The site on this target, an antibiotic biosynthesis monooxygenase family protein from Hyphomicrobiales, poses a mixed chemical problem. Small nonpolar side chains and aromatic rings lie among arginines and acidic residues, across helix, loop and strand. A binder has to cover the nonpolar surface without burying charges or backbone groups that lack a partner.

Target sequence: MQCIAAKEQTREVATEVTVINKFAISPEAIDAFLAEFRAHRDLLAAQPGFLDGALYRKVDGPGRFTIVNLARWGSVEALRSARDALVRAYAARGEDPSSAYRRLGVEADLATYQALESY

The binder is a 119-residue nanobody, numbered sequentially rather than by an antibody scheme.

Starting sequence: EVQLVESGGGVVQPGGSLRLSCAASGSTLDILAMAWYRQAPGKQRELVALILSNGRIESADSVKGRFTISRVNAKDTVYLQMNSLRPEDTALYYCYMIFRDGDFTEHYWGQGTLVTVSS

In silico complex, binder last:
Amino acid sequence: MQCIAAKEQTREVATEVTVINKFAISPEAIDAFLAEFRAHRDLLAAQPGFLDGALYRKVDGPGRFTIVNLARWGSVEALRSARDALVRAYAARGEDPSSAYRRLGVEADLATYQALESY
Amino acid sequence: EVQLVESGGGVVQPGGSLRLSCAASGSTLDILAMAWYRQAPGKQRELVALILSNGRIESADSVKGRFTISRVNAKDTVYLQMNSLRPEDTALYYCYMIFRDGDFTEHYWGQGTLVTVSS
Repeated sequence: MQCIAAKEQTREVATEVTVINKFAISPEAIDAFLAEFRAHRDLLAAQPGFLDGALYRKVDGPGRFTIVNLARWGSVEALRSARDALVRAYAARGEDPSSAYRRLGVEADLATYQALESY
Repeated sequence: EVQLVESGGGVVQPGGSLRLSCAASGSTLDILAMAWYRQAPGKQRELVALILSNGRIESADSVKGRFTISRVNAKDTVYLQMNSLRPEDTALYYCYMIFRDGDFTEHYWGQGTLVTVSS
């Protein structure tokens, strides 16, 4: 008789979080925005705990955001550590890649979410 | 408009001490990092020391044990205590700060304060 033993993971199970960043961008600014965004994304995606991401362009609907990015992280702690590492890197190099968004007039809605359920 | 104002520079003999200060005005955003940079004549600007909001401090090897970066909690002010000064420490010293703007950052430079170490 084989016991229905779930493989018990005795390690702490971190709860994944998803960063959902939404951007309202004028047509003439979108190429410059994407160049800066990709550089910023690549720095974050290189950090421990990054799982995957997806970048979306709006194709229909009355919503005001034209670009949406999703980035999944293994835990809120991993995301916080990744953000701290970026701030340290920027401070050590004296660079501000995100300032371009403000110069381009990009409006952003930035938040981090935890899944309530899957369906 | 954030402005960073440095003070405390001057002329000092080798072995002497100076304390630089830098105050930020015009921002309600949280500070993520504060740093001091310096640029000597004919050389590239280099990081001297940084302090992160999480308390992490890093310094250039050339100043370790002699220079100490610190901040005053609840104030947008950073200090650089410079002891055992050497002629090679002569430079224009710049304050640099990174402020939180959601998942993005705002970065600012001061105008610089001159430190001259001469016998």

The structures here are computed, so every effect on binding is a prediction rather than a measurement. Each candidate is built from and compared with the reference, the best design so far.

## Candidate 1: L52R

Replacing L with R at position 52, in CDR2, leaves computed binding about level. The leucine rests against target R88, whereas the arginine meets target F50 in a different binding pose. Repulsion between the arginines may encourage that shift, and leucine stays.

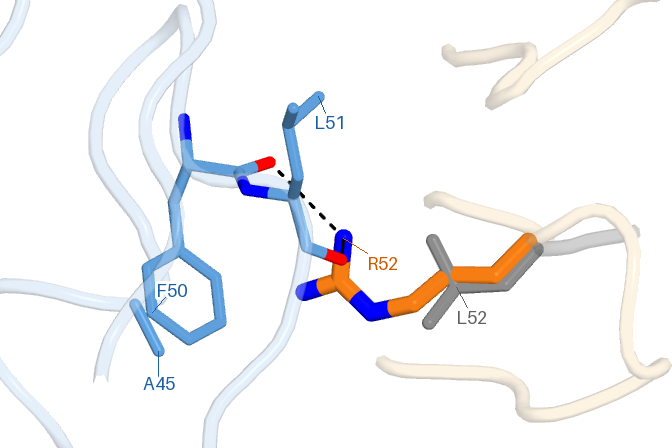
L to R at position 52, with the old binder laid onto the new pose: old side chain gray, new one orange, and target A45, F50 and L51 blue. Throughout, dashed lines are the polar contacts of just the one model drawn; the text goes by what most predictions agree on, which may be fewer bonds.

## Candidate 2: H107G

H to G at position 107, in CDR3, ranks higher and becomes the reference. Histidine lies against target Y90 and D96 and hydrogen-bonds to the E95 backbone, while glycine bonds to D96 through its own backbone. Binder T105 gains contact with target P97, and binder F104 loses target F23. Removing the ring may let CDR3 settle against the target loop.

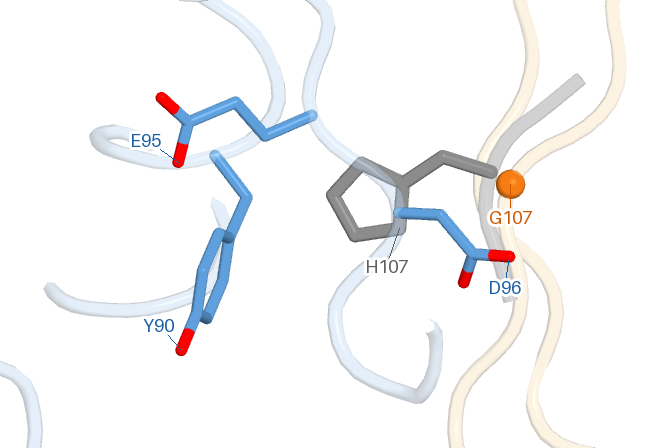
H to G at position 107, with target Y90, E95 and D96.

## Candidate 3: L52F

With L to F at position 52, computed binding goes down sharply. Leucine's contact with target R88 gives way to a complex that cannot be modeled reliably. A rigid ring may fit poorly here.

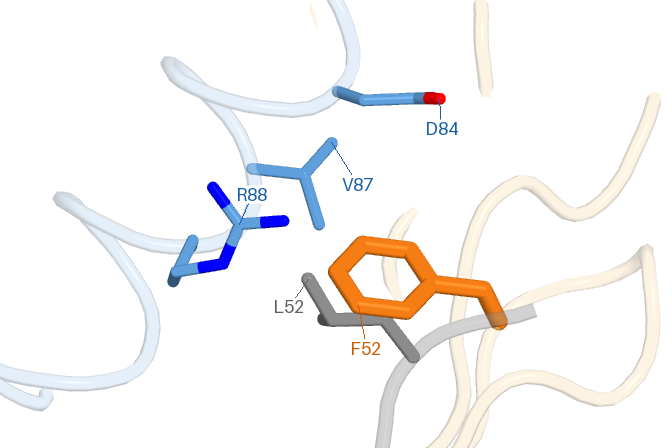
L to F at position 52, with target D84, V87 and R88.

## Candidate 4: Y96M

Y to M at position 96, at the base of CDR3, underperforms in silico. Tyrosine touches target G94 and hydrogen-bonds to the E95 backbone. Methionine cannot donate that bond, a plausible cost, although the candidate's placement is too uncertain to confirm it.

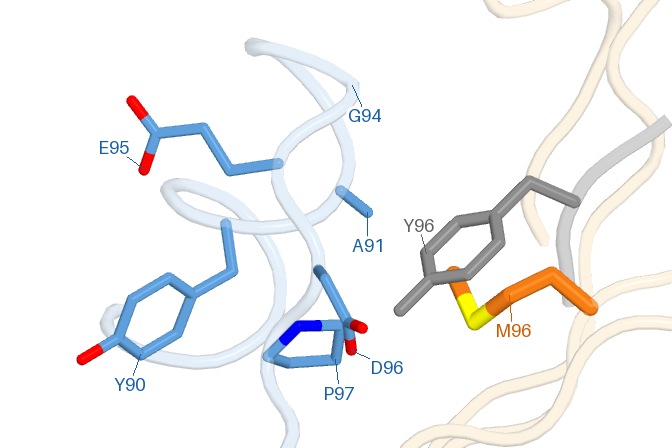
Y to M at position 96, with target Y90, A91, G94 and E95.

## Candidate 5: A33M

A to M at position 33, in CDR1, makes little difference to the ranking and is not kept. Methionine sits against target V87 and A91, which alanine only grazes, and other contacts form nearby. However, binder Y37 loses hydrogen bonds to the backbone of target A92 and G94, which may cancel the gain.

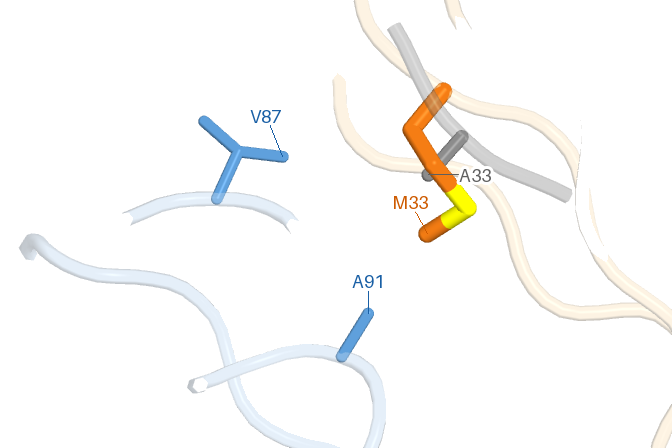
A to M at position 33, with target V87 and A91.

## Candidate 6: G107K

G to K at position 107 sends computed binding up substantially, giving a new reference. Lysine runs along target E95 and D96, forms a salt bridge with E95 and hydrogen-bonds to the G94 backbone. Binder T105 also gains a hydrogen bond to target D96, though some packing elsewhere is lost. A flexible, positive side chain probably suits this acidic loop better than glycine or a mostly neutral histidine ring.

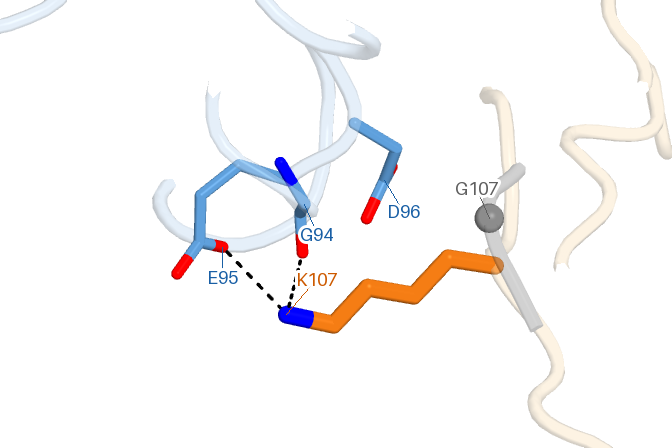
G to K at position 107, with target G94, E95 and D96.

## Candidate 7: Y96I

The replacement of Y with I at position 96 ranks far lower. In the reference, tyrosine contacts target A91 and G94 and bonds to the E95 backbone. No dependable pose emerges with isoleucine, which, like methionine, lacks the ring and hydroxyl that appear to matter here.

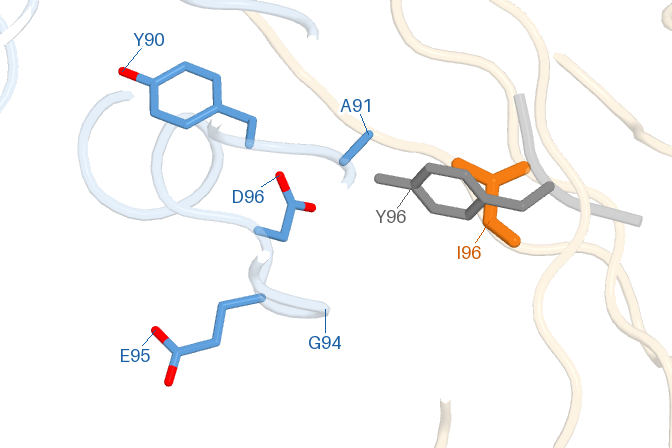
Y to I at position 96, with target A91, G94 and E95.

## Candidate 8: F104Y

F to Y at position 104, in CDR3, underperforms heavily in silico. Phenylalanine nestles among target S98, Y101, R102, V106 and A108. Tyrosine retains only S98 and A108, adding a hydrogen bond to the A108 backbone. Accommodating the hydroxyl seems to cost more in packing than the bond returns.

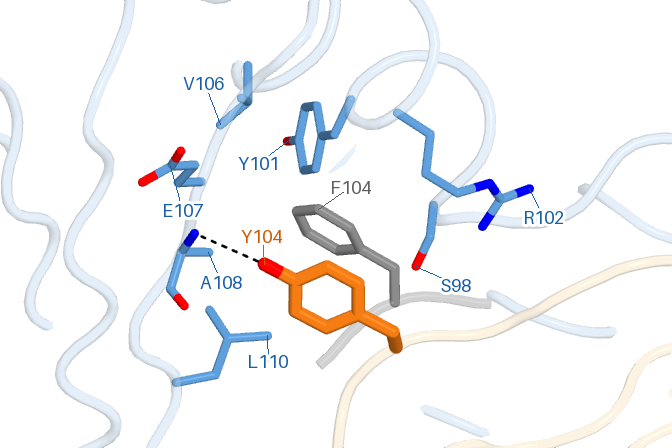
F to Y at position 104, with target S98, Y101, R102, V106 and A108.

## Candidate 9: F104T

For F to T at position 104, computed binding goes far down. Threonine merely brushes target S98 and L110, and binder D103 loses contact with target A108. This short, polar side chain probably leaves the ring's space unfilled.

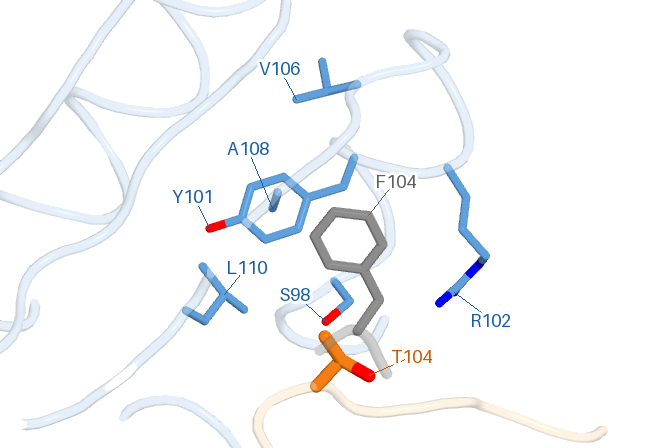
F to T at position 104, with target S98, Y101, A108 and L110.

## Candidate 10: E106I

E to I at position 106, in CDR3, ranks alongside the reference and is not adopted. Isoleucine keeps glutamate's packing against target R102 but gives up the salt bridge, while binder Y37 regains contact with target G94. The charge pair therefore looks dispensable.

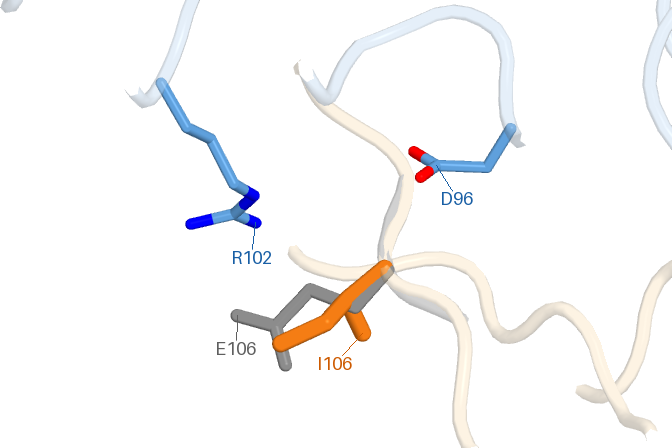
E to I at position 106, with target D96 and R102.

## Candidate 11: D101L

After D to L at position 101, in CDR3, computed binding is essentially unchanged. Neither side chain has a persistent contact with the target, which likely explains the indifference. Aspartate remains.

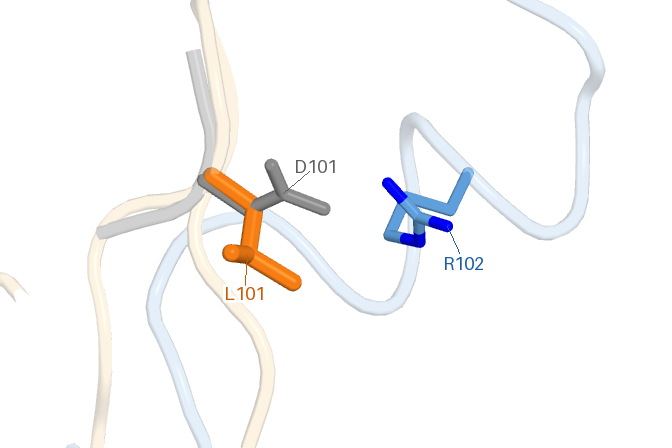
D to L at position 101, with target R102.

## Candidate 12: E106Y

E to Y at position 106 outperforms the reference in silico and is carried forward. The salt bridge to target R102 disappears, but packing against that residue persists. An aromatic face can interact favorably with arginine's flat, charged group, which might set tyrosine apart from isoleucine. The contacts alone do not explain the difference.

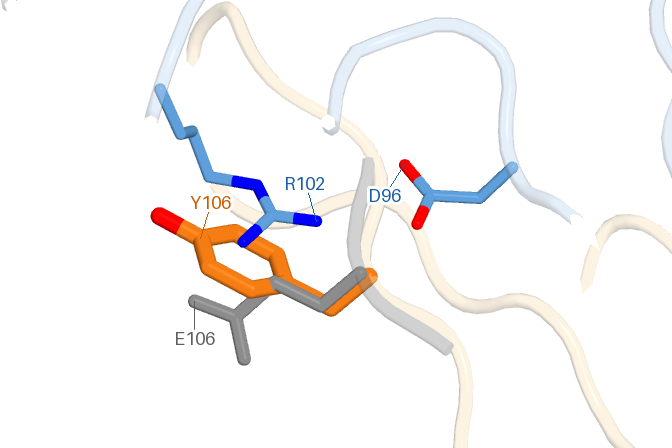
E to Y at position 106, with target D96 and R102.

## Candidate 13: E58I

E to I at position 58, in CDR2, ranks much lower. Glutamate lies against target R88 and forms a salt bridge with it, whereas the isoleucine candidate cannot be placed with confidence. Unlike the pair with target R102, this charge pair appears to anchor the binder.

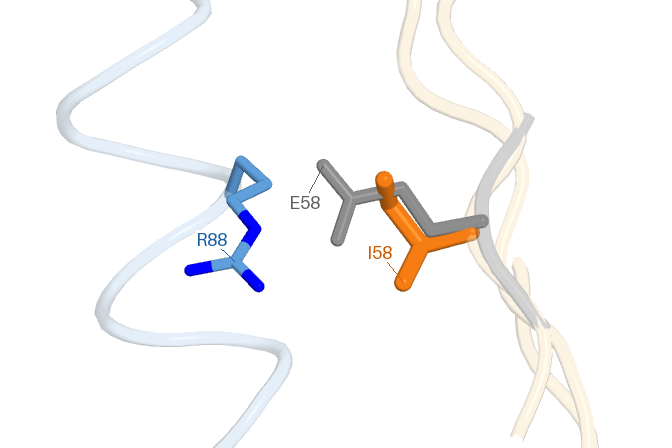
E to I at position 58, with target R88 and the candidate laid onto the reference pose.

## Candidate 14: F104M

F to M at position 104 performs on a par with the reference in silico, so phenylalanine stays. Methionine preserves contact with target S98, Y101 and R102, though not A108. Taken with tyrosine and threonine, this suggests that well-fitted nonpolar bulk matters more than aromaticity.

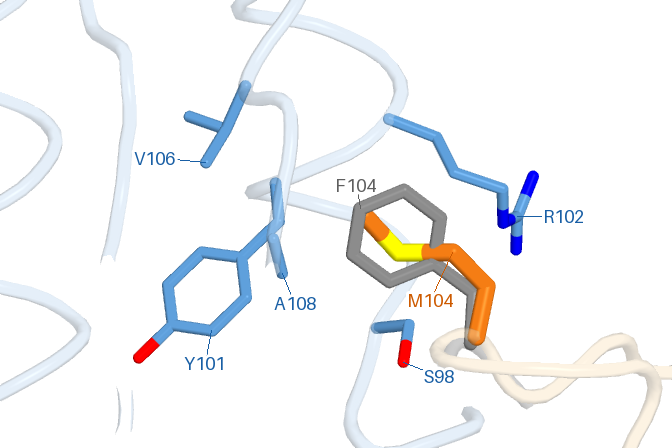
F to M at position 104, with target S98, Y101, R102 and A108.

## Candidate 15: I98W

I to W at position 98, in CDR3, drives computed binding steeply down. Isoleucine fits against target A91 and D96, while tryptophan yields no trustworthy arrangement of the complex. Its large ring system may crowd the space where the target's helix meets the loop.

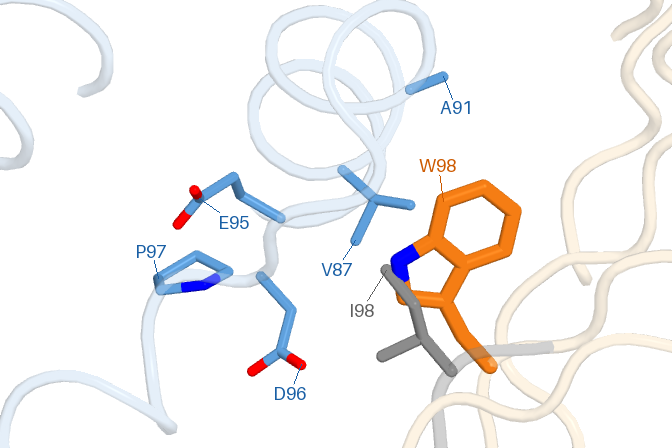
I to W at position 98, with target V87, A91, E95 and D96.

## Candidate 16: I98Y

I to Y at position 98 ranks far lower than the reference. The pose is uncertain, so what becomes of isoleucine's contacts with target A91 and D96 is unknown. Both aromatic replacements point to limited room here.

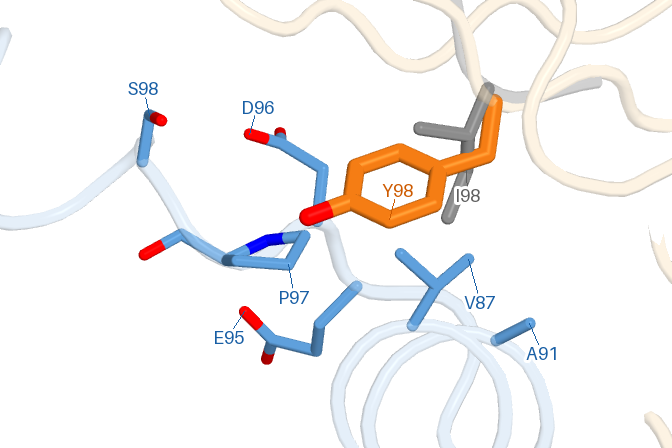
I to Y at position 98, with target A91, D96 and P97 and the candidate laid onto the reference pose.

## Final design

The best design is candidate 12, which combines K at position 107, reached by way of G, with Y at position 106. It ranks far higher than the start, and its interface is predicted with confidence.

Final sequence: EVQLVESGGGVVQPGGSLRLSCAASGSTLDILAMAWYRQAPGKQRELVALILSNGRIESADSVKGRFTISRVNAKDTVYLQMNSLRPEDTALYYCYMIFRDGDFTYKYWGQGTLVTVSS

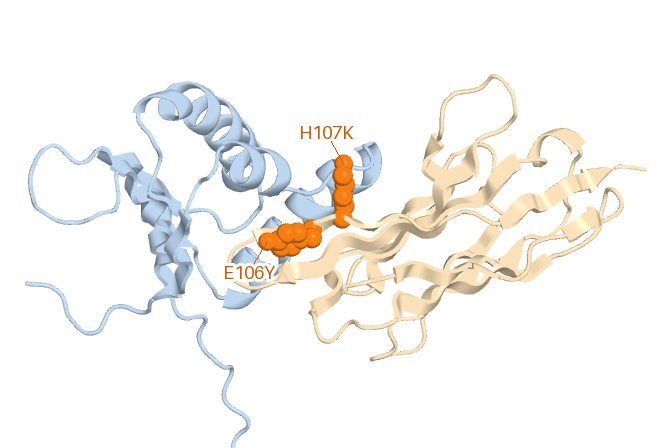
The final complex, with the target pale blue, the binder pale orange, and binder Y106 and K107 as orange spheres.

## What this target wants

At the target's G94 to D96 loop, the predictions favor hydrogen-bond donors that reach the backbone: binder Y96 and K107, joined by framework Y37. K107 keeps its backbone bond and packing in the final model, although its salt bridge is no longer seen, so charge may be only part of its value.

The target's arginines favor different partners. R88 is best served by glutamate at binder position 58, with leucine at 52, while R102 does best with tyrosine at 106. The patch around target Y101 calls for a sizable nonpolar side chain, F or M, at binder position 104. Binder T105 hydrogen-bonds to target D96 and S98, though no replacement tests it.

The predictions argue against aromatic bulk at binder positions 52 and 98, small or hydroxyl-bearing residues at 104, and purely nonpolar substitutes for Y96 or E58. An added contact is not expected to help if it costs an equally useful one elsewhere.